A single arginine gives this site its character. It lies on a target helix beside a stripe of leucines, so a binder has to satisfy a positive charge and cover a greasy surface in nearly the same place. The target is the flagellar protein FliJ from bacteria, and the binder is an 80-residue minibinder. Every structure and every binding effect described here was computed by prediction; none was measured at the bench.

Target sequence: MARFRFRLEALLRLRRQAEDLKLKALAESRELLRQHRTDLEAVRTEHSSALLDLARARLGPVNAFRARLLHRHVGCLSASCRAQAAQVEAQGAEVERRLAQAVEAARERRLLEKLRERRLAEAARQAQAQEAALMDEIAQGRRRNS

Starting design: LSALLISLRLRARFRRAERRNDDRRDDDDSSSSSSRSRRAFSPDSRARNIRDISAVFIDDGGPDDDTMDDAAEYISMLAQ

Co-folded model of the target and the binder:
């Protein structure tokens, strides 16, 4: 199939580039989500350790100042856990949005490639029909001369 | 060479084949729009694709009739 030219080749190039950009944006968002989840686990571990410290302080010799400081520290860590969990949720929603965009871009590229394959097959059939017609013309010319 | 003219020509060619079924596409333009945001192919997506095709071919007088037919078939495939 020499010389086949797809009329929408420039559009196909645009769709391939758009798909690549959406996939890169999705990968970036998934990496950020992974990082936020790691940060949340770190804060949750700190919060659990602070709860154990508070529990131990209540069993041993009582110091009202230390107990108040530990309560305040646990409260700050609890707020940090909630803030980080909210960030994980927000980033998860962003991953879902970017996934939808990548799926749309992939479908737009795939269907245009399917159209390109249709046109290539049509061009092949047309070339075969033109060759067959030429060979019939040659055969008719030989019969006339015989 | 106007993107609007290219867009109008594309829309005219888009209507070659079977239109929408009543159970899936009656909600597009004439009734409630609540299903538009959930469809795989929406009027906003159609408009964006028409703009992309117009932008790609705006130089040198826009696409010829064969290119317009190919573009209309592509948009039809997206709508299915």
């Amino acid at each position: 199939m020499a010389r086949f030219r797809f009329r929408l080749e420039a559009l196909l190039r645009l769709r391939r580039q758009a798909e690549d950009l959406k996939l890169k944006a999705l990968a970036e968002s998934r990496e950020l989500l992974r990082q936020h989840r790691t940060d949340l686990e770190a804060v949750r571990t700190e919060h659990s350790s602070a709860l154990l410290d508070l529990a131990r302080a209540r069993l041993g010799p009582v110091n009202a100042f230390r107990a108040r400081l530990l309560h305040r520290h646990v409260g700050c860590l609890s707020a940090s856990c909630r803030a980080q969990a909210a960030q994980v949720e927000a980033q998860g929603a962003e991953v879902e949005r970017r996934l939808a965009q990548a799926v749309e871009a992939a479908r737009e590229r795939r269907l245009l490639e399917k159209l390109r394959e249709r046109r290539l097959a049509e061009a092949a059939r047309q070339a075969q029909a033109q060759e067959a017609a030429l060979m019939d013309e040659i055969a008719q010319g030989r019969r006339r001369n015989s | 060479l106007s993107a609007l003219l290219i867009s109008l020509r594309l829309r005219a060619r888009f209507r070659r084949a079977e239109r929408r079924n009543d159970d899936r596409r009656d909600d597009d333009d004439s009734s409630s729009s609540s299903s538009r945001s959930r469809r795989a192919f929406s009027p906003d997506s159609r408009a964006r694709n028409i703009r992309d095709i117009s932008a790609v071919f705006i130089d040198d007088g826009g696409p010829d009739d064969d290119t317009m037919d190919d573009a209309a078939e592509y948009i039809s495939m997206l709508a299915q």

The arginine is target Arg15. In the starting design, binder helix 2 approached it with Asp52, which formed a salt bridge, and Asn49, which formed a hydrogen bond. Binder Arg48 lay close to the same arginine, like charge near like charge, but also paired with target Glu104 and Glu108. Along the same helix, Ile53, Val56 and Phe57 covered target Leu11, Ala10 and Leu8. Binder helix 3 added Tyr74 and Met77 over target leucines 111, 112 and 115, while its acids Asp66, Asp70 and Glu73 faced target Arg7, Arg118 and Arg119. This design was the first running best.

## Trial 1: Asp52→Gly + Phe57→Tyr + Met77→Asn

Three interface positions changed together. On helix 2, Asp52 had packed on target Leu14 and Arg15 and formed a salt bridge with Arg15, and Phe57 had covered Leu8. On helix 3, Met77 had lain against Leu111, Lys114, Leu115 and Arg118.

Predicted affinity was much lower, and the starting design remained the running best. The variant had no reliably predicted placement on the target, so no new contacts could be read. A likely contributor was the loss of Asp52's negative charge opposite Arg15, though the three substitutions cannot be separated.

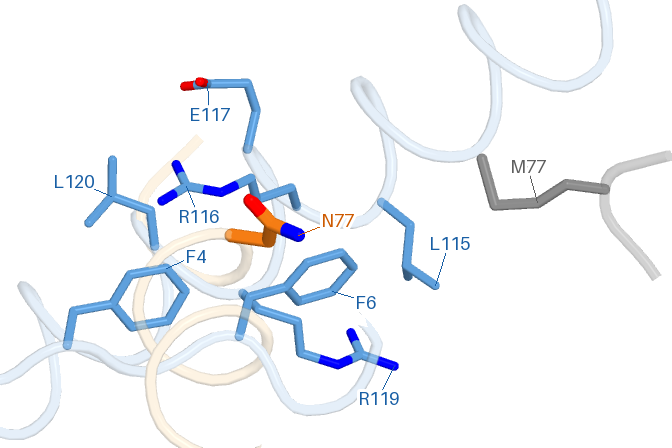
Met77→Asn near target Leu115 and Arg119, with the variant laid onto the earlier design's pose; the old side chain is gray, the new one orange and the target's residues blue. Each close-up shows one of several predicted models, with close polar atoms joined by dashes; the description keeps to bonds found in a majority of the models.

## Trial 2: Thr67→Ser

Thr67, near the start of helix 3, had rested against target Arg7. The substitution removed one methyl group and kept the hydroxyl.

Predicted affinity was higher, and the Ser67 variant became the running best. The new side chain made only slight contact with Arg7 and Leu8. That is less contact than before, so the contacts do not explain the gain.

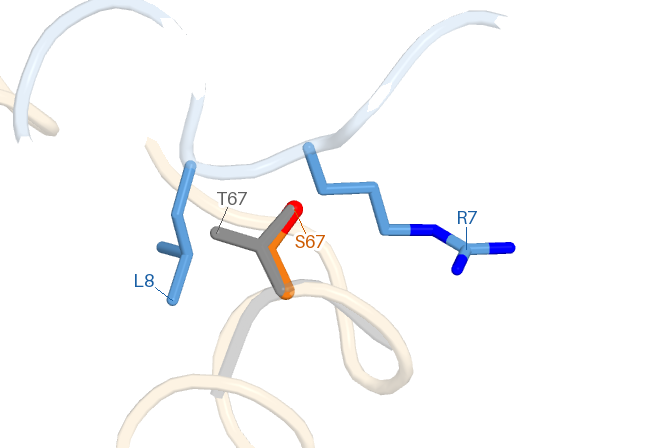
Thr67→Ser beside target Arg7 and Leu8.

## Trial 3: Arg48→Phe + Tyr74→Ile + Gln80→Phe

Arg48, on helix 2, had paired with target Glu104 and Glu108 while lying near Arg15. Tyr74, on helix 3, had done two jobs: its ring packed on Leu11, Leu111 and Leu112, and its side chain hydrogen-bonded to Arg15 and to the backbone of Glu108. Gln80, in the loop at the chain's end, had touched Arg107 only lightly.

The variant fell far behind, with much lower predicted affinity, and the Ser67 design stayed the running best. Its position on the target could not be predicted with confidence. Phe48 and Ile74 both replaced polar groups with purely hydrophobic ones, which probably left charged target groups without partners, but the trial does not show which change mattered most.

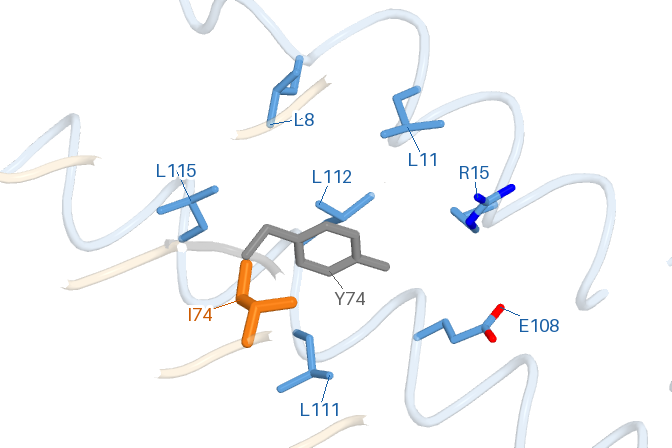
Tyr74→Ile near target Leu11, Arg15, Glu108, Leu111 and Leu112.

## Trial 4: Phe57→Arg

Phe57, on helix 2, had covered target Leu8. Here it alone was replaced, by a long, positively charged side chain.

Predicted affinity was lower, and the running best did not change. Arg57 kept no steady contact with the target. The likely reason is that a charged group is a poor substitute for an aromatic ring against a leucine.

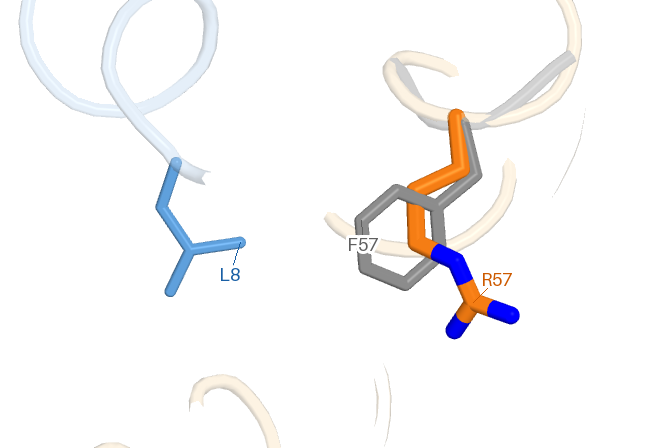
Phe57→Arg beside target Leu8.

## Trial 5: Asn49→Gln

Asn49, on helix 2, had hydrogen-bonded to target Arg15. Glutamine carries the same amide on a side chain one carbon longer.

Predicted affinity was about the same, so the Ser67 design was kept. Gln49 held the hydrogen bond to Arg15 and added one to Glu108, while binder Ser45 lost its hydrogen bond to Glu104. The gain and the loss may roughly have offset each other.

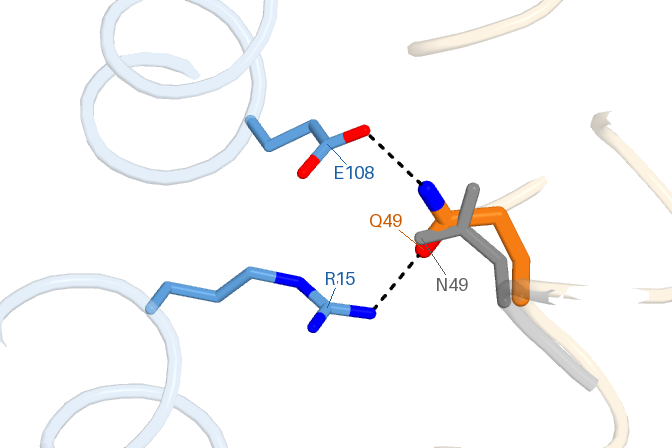
Asn49→Gln between target Arg15 and Glu108.

## Trial 6: Arg38→Glu

Arg38 sat in the loop before helix 2 and had no steady contact with the target. The substitution reversed its charge.

Predicted affinity was essentially unchanged, and the running best stayed in place. Glu38 made no steady contact either, which probably explains why even a charge reversal mattered so little.

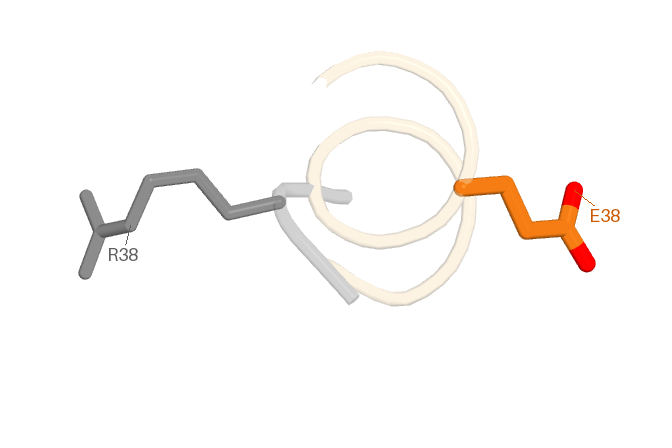
Arg38→Glu, with the old binder laid onto the new pose and no target residue close enough to be drawn.

## Trial 7: Asp52→Val + Asp70→Tyr + Tyr74→Asn

Asp52 had its salt bridge with target Arg15. Asp70, on helix 3, had paired with Arg7 and Arg119 and packed on Leu8 and Arg119. Tyr74 had its leucine contacts and its two hydrogen bonds.

Much lower predicted affinity followed, and the Ser67 design remained the running best. No dependable placement was predicted. Two acids facing arginines had been lost at once, a plausible cause, but replacing Tyr74 may have done as much harm.

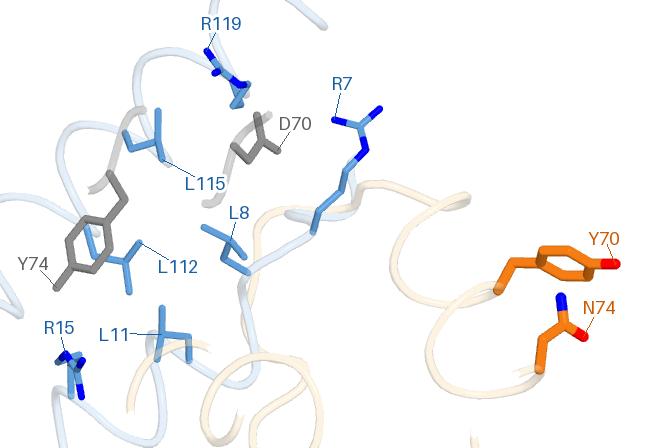
Tyr74→Asn and Asp70→Tyr near target Arg7, Leu8, Leu11, Arg15 and Arg119, with the variant laid onto the earlier design's pose.

## Trial 8: Asn49→Gln + Val56→Ala + Asp64→Ser

Asn49 had hydrogen-bonded to target Arg15. Val56, also on helix 2, had packed on Ala10 and Leu11. Asp64, in the loop between helices 2 and 3, had made only marginal contact with Arg7.

Predicted affinity was higher, and this variant, which also carried Ser67, became the running best. Gln49 bonded to Arg15 and Glu108, Ala56 still touched Ala10 and Leu11, and Ser64 had no steady contact. Elsewhere, binder Arg39 gained a salt bridge with Glu104 and packed on Arg107 despite their like charges, while Ser45 and Arg48 lost their contacts with Glu104. Gln49 alone had changed little in Trial 5, so the gain probably depended on Ala56, Ser64 or the combination; the contacts do not say which.

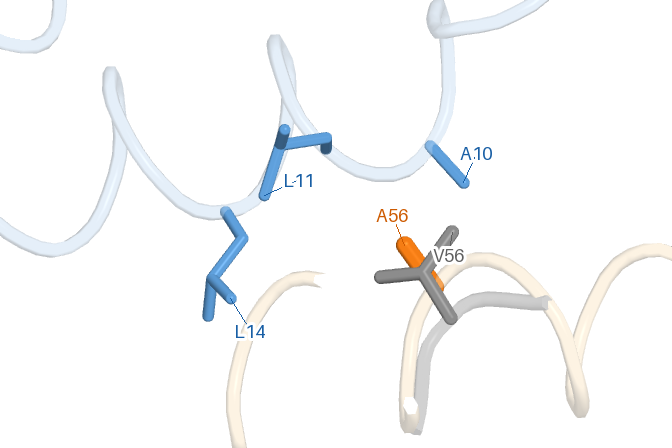
Val56→Ala beside target Ala10, Leu11 and Leu14.

## Trial 9: Tyr74→Ile

This substitution, part of a triple in Trial 3, now stood alone. Tyr74 still packed on target Leu11, Leu111 and Leu112 and hydrogen-bonded to Arg15 and to the backbone of Glu108.

Predicted affinity was much lower, and the Trial 8 design stayed the running best. Once again the predicted placement was too uncertain to read. Isoleucine is hydrophobic enough for leucines but has no hydroxyl, so the lost hydrogen bonding is the likeliest reason.

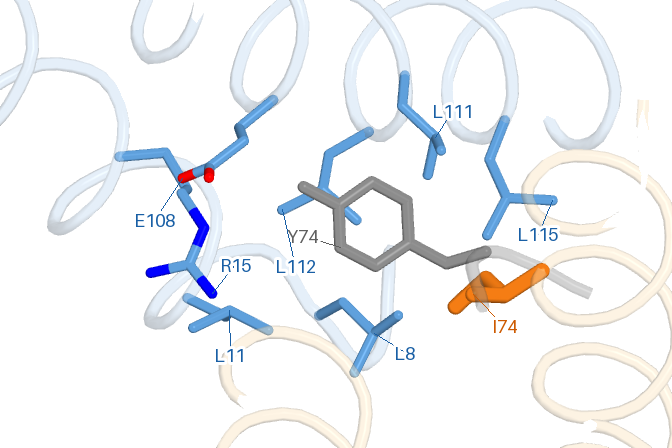
Tyr74→Ile near target Leu11, Arg15, Glu108, Leu111 and Leu112.

## Trial 10: Ile53→Val + Glu73→Leu + Leu78→Tyr

Ile53, on helix 2, had packed on target Leu11. Glu73, on helix 3, had paired with Arg118 and Arg119 and rested on Leu115. Leu78, near the end of helix 3, had packed on Glu108, and its backbone had hydrogen-bonded to Arg107.

The result was much lower predicted affinity and no change of running best. The model offered no trustworthy pose. Leu73 could no longer balance the two arginines, which may have contributed, but the trial does not separate it from the other two substitutions.

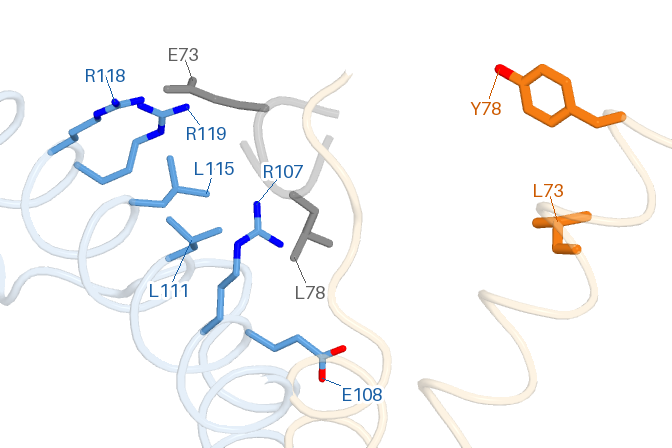
Leu78→Tyr and Glu73→Leu near target Arg107, Glu108, Leu115, Arg118 and Arg119, with the variant laid onto the earlier design's pose.

## Trial 11: Gln80→Tyr

In the running best, the backbone of Gln80, at the end of the chain, hydrogen-bonded to target Arg107. The substitution put a bulky aromatic side chain there.

Predicted affinity was lower, and the Trial 8 design was retained. Tyr80 had no steady contact with the target, and the Arg39 salt bridge with Glu104 was also lost, while Leu78 gained contact with Leu111. These modest shifts do not settle why the prediction fell.

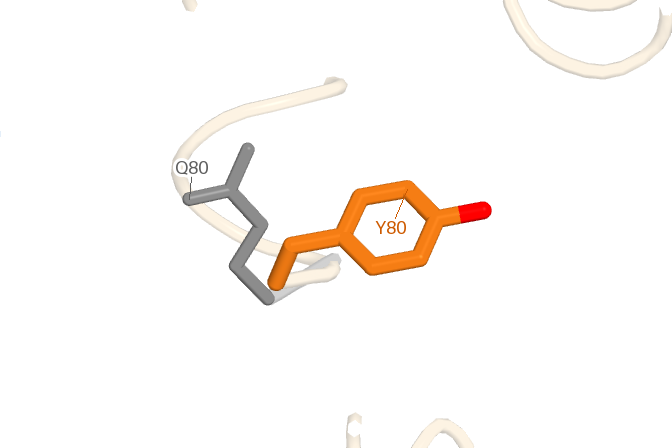
Gln80→Tyr, with no target residue close enough to be drawn.

## Trial 12: Asp66→Glu

Asp66, at the start of helix 3, had packed on target Arg7 and formed a salt bridge with it. Glutamate keeps the charge on a longer side chain.

Predicted affinity was about the same, and the running best stood. Glu66 still packed on Arg7, but the salt bridge was gone. Arg7 also paired with binder Asp70, which may be why this loss cost little.

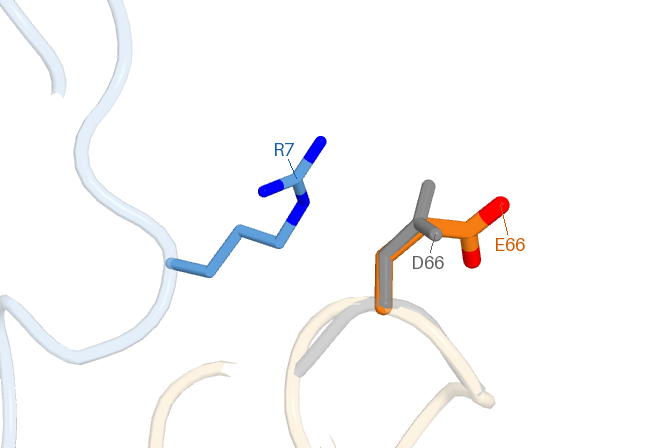
Asp66→Glu beside target Arg7.

## Trial 13: Phe57→Arg + Asp60→Asn + Asp70→Ser

Phe57 had covered target Leu8. Asp60, farther along helix 2, had only grazed Arg7 and Ala10. Asp70 had formed salt bridges with Arg7 and Arg119 and packed on Leu8.

Predicted affinity was much lower, leaving the running best as it was. No confident placement emerged. Arg57 alone had given a smaller drop in Trial 4, so the loss of negative charge near Arg7 and Arg119 may have deepened this one, though Asn60 and Ser70 were not tested apart.

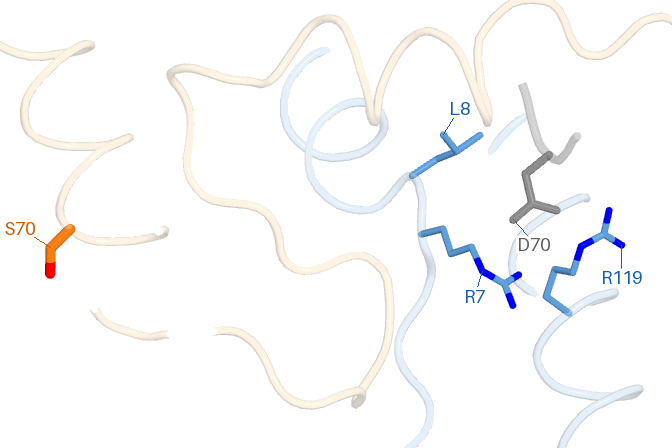
Asp70→Ser near target Arg7, Leu8 and Arg119, with the variant laid onto the earlier design's pose.

## Trial 14: Ala56→His + Asp59→Ile + Asp66→Gln

Ala56 had packed on target Ala10 and Leu11. Asp59, on helix 2, had formed a salt bridge with Arg13, and Asp66 had formed one with Arg7.

Predicted affinity was lower, and the Trial 8 design remained the running best. His56 kept its predecessor's contacts, Ile59 had none that was steady, and Gln66 packed on Arg7 without a salt bridge. Arg39 lost its contacts with Glu104 and Arg107, while Arg48 regained a salt bridge with Glu104 and Leu78 touched Leu111. The lost charge pairing with Arg13 is a plausible contributor, but the substitutions came together.

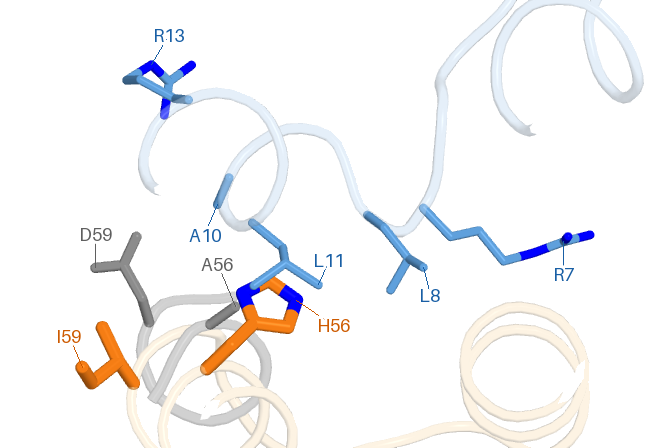
Ala56→His and Asp59→Ile near target Arg7, Leu8, Ala10, Leu11 and Arg13.

## Trial 15: Asp69→Arg

Asp69, on helix 3, had no steady contact with the target. The substitution replaced its negative charge with a positive one.

Predicted affinity was about the same, and the running best was unchanged. Arg69 came close to target Arg119, a pairing of like charges that would be expected to be unfavorable; any cost was evidently too small to show.

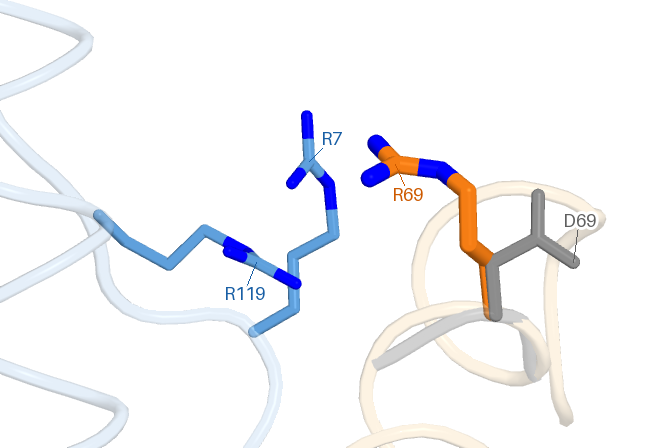
Asp69→Arg near target Arg7 and Arg119.

## Trial 16: Arg20→Ala

Arg20, on helix 1, had no steady contact with the target. Alanine removed both its length and its charge.

Predicted affinity barely moved, and the Trial 8 design was kept. Ala20 touched nothing on the target, yet the Arg39 salt bridge with Glu104 and the Gln80 backbone hydrogen bond to Arg107 both disappeared. Neither contact therefore seems essential, and their loss alone probably does not explain the Tyr80 result.

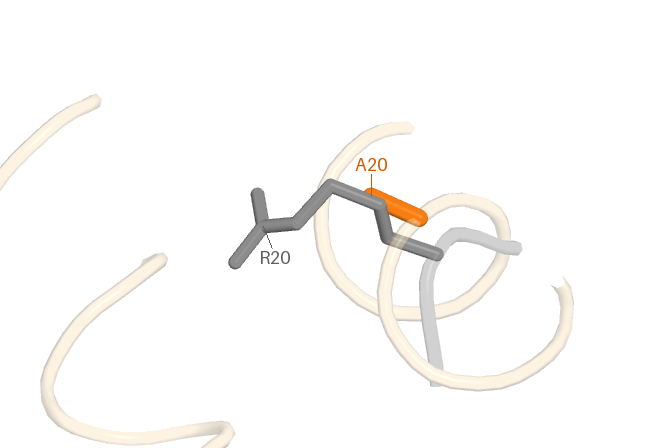
Arg20→Ala, with no target residue close enough to be drawn.

## Trial 17: Ser37→Arg

Ser37, in the loop before helix 2, had no steady contact with the target. A long, positively charged side chain took its place.

Predicted affinity was about the same, so the running best held. Arg37 found no steady contact either, consistent with a position that lies outside the interface.

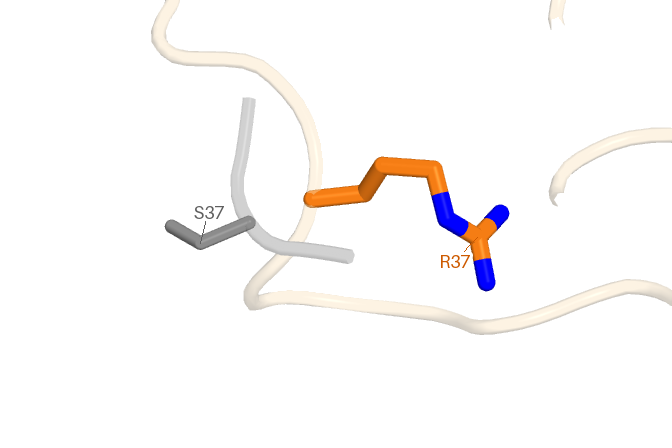
Ser37→Arg, with no target residue close enough to be drawn.

## The overall best design

The overall best was the Trial 8 variant. It differed from the starting design by Asn49→Gln, Val56→Ala, Asp64→Ser and Thr67→Ser, and its predicted affinity was higher than the starting design's.

Overall best design: LSALLISLRLRARFRRAERRNDDRRDDDDSSSSSSRSRRAFSPDSRARQIRDISAAFIDDGGPSDDSMDDAAEYISMLAQ

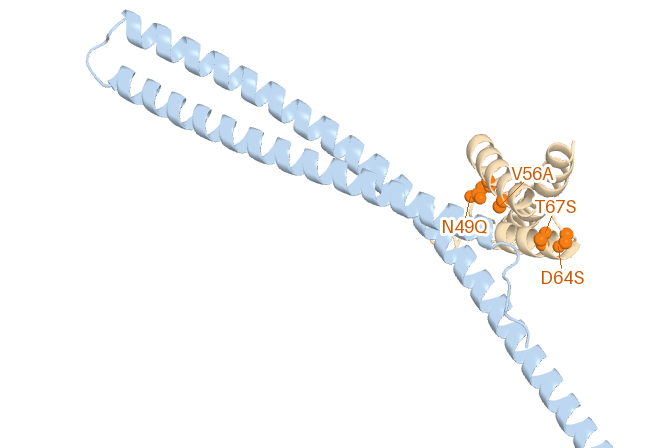
The whole complex, with the target in pale blue, the binder in pale orange and the side chains that differ from the starting design as orange spheres.

## What this target wants from a binder

The predictions favored a binder that covers the target's leucines while answering its arginines. Tyr74 had the clearest support: it combined an aromatic ring with a hydrogen-bonding hydroxyl, and isoleucine alone was much worse. Position 57 favored an aromatic side chain over Leu8 and disfavored arginine; tyrosine there was seen only in a losing combination.

Acids suited the positions facing arginines: Asp52 toward Arg15, Asp59 toward Arg13, Asp70 toward Arg7 and Arg119, and Glu73 toward Arg118 and Arg119. Their replacements all appeared in losing combinations, so the individual importance of each remains uncertain. Asp66 was more forgiving, since glutamate did about as well. The same caution applies to Ile53, Met77 and Leu78, whose hydrophobic side chains are best kept.

Small changes helped at the edges of these contacts. Serine was favored over threonine at position 67, position 49 accepted either amide, and Ala56 and Ser64 belonged to a combination that improved the prediction. Positions 20, 37, 38 and 69 tolerated the single substitutions tried. The main things to avoid were arginine against Leu8, a residue at position 74 that cannot both pack and hydrogen-bond, tyrosine at position 80, and the removal of several arginine-facing acids at once.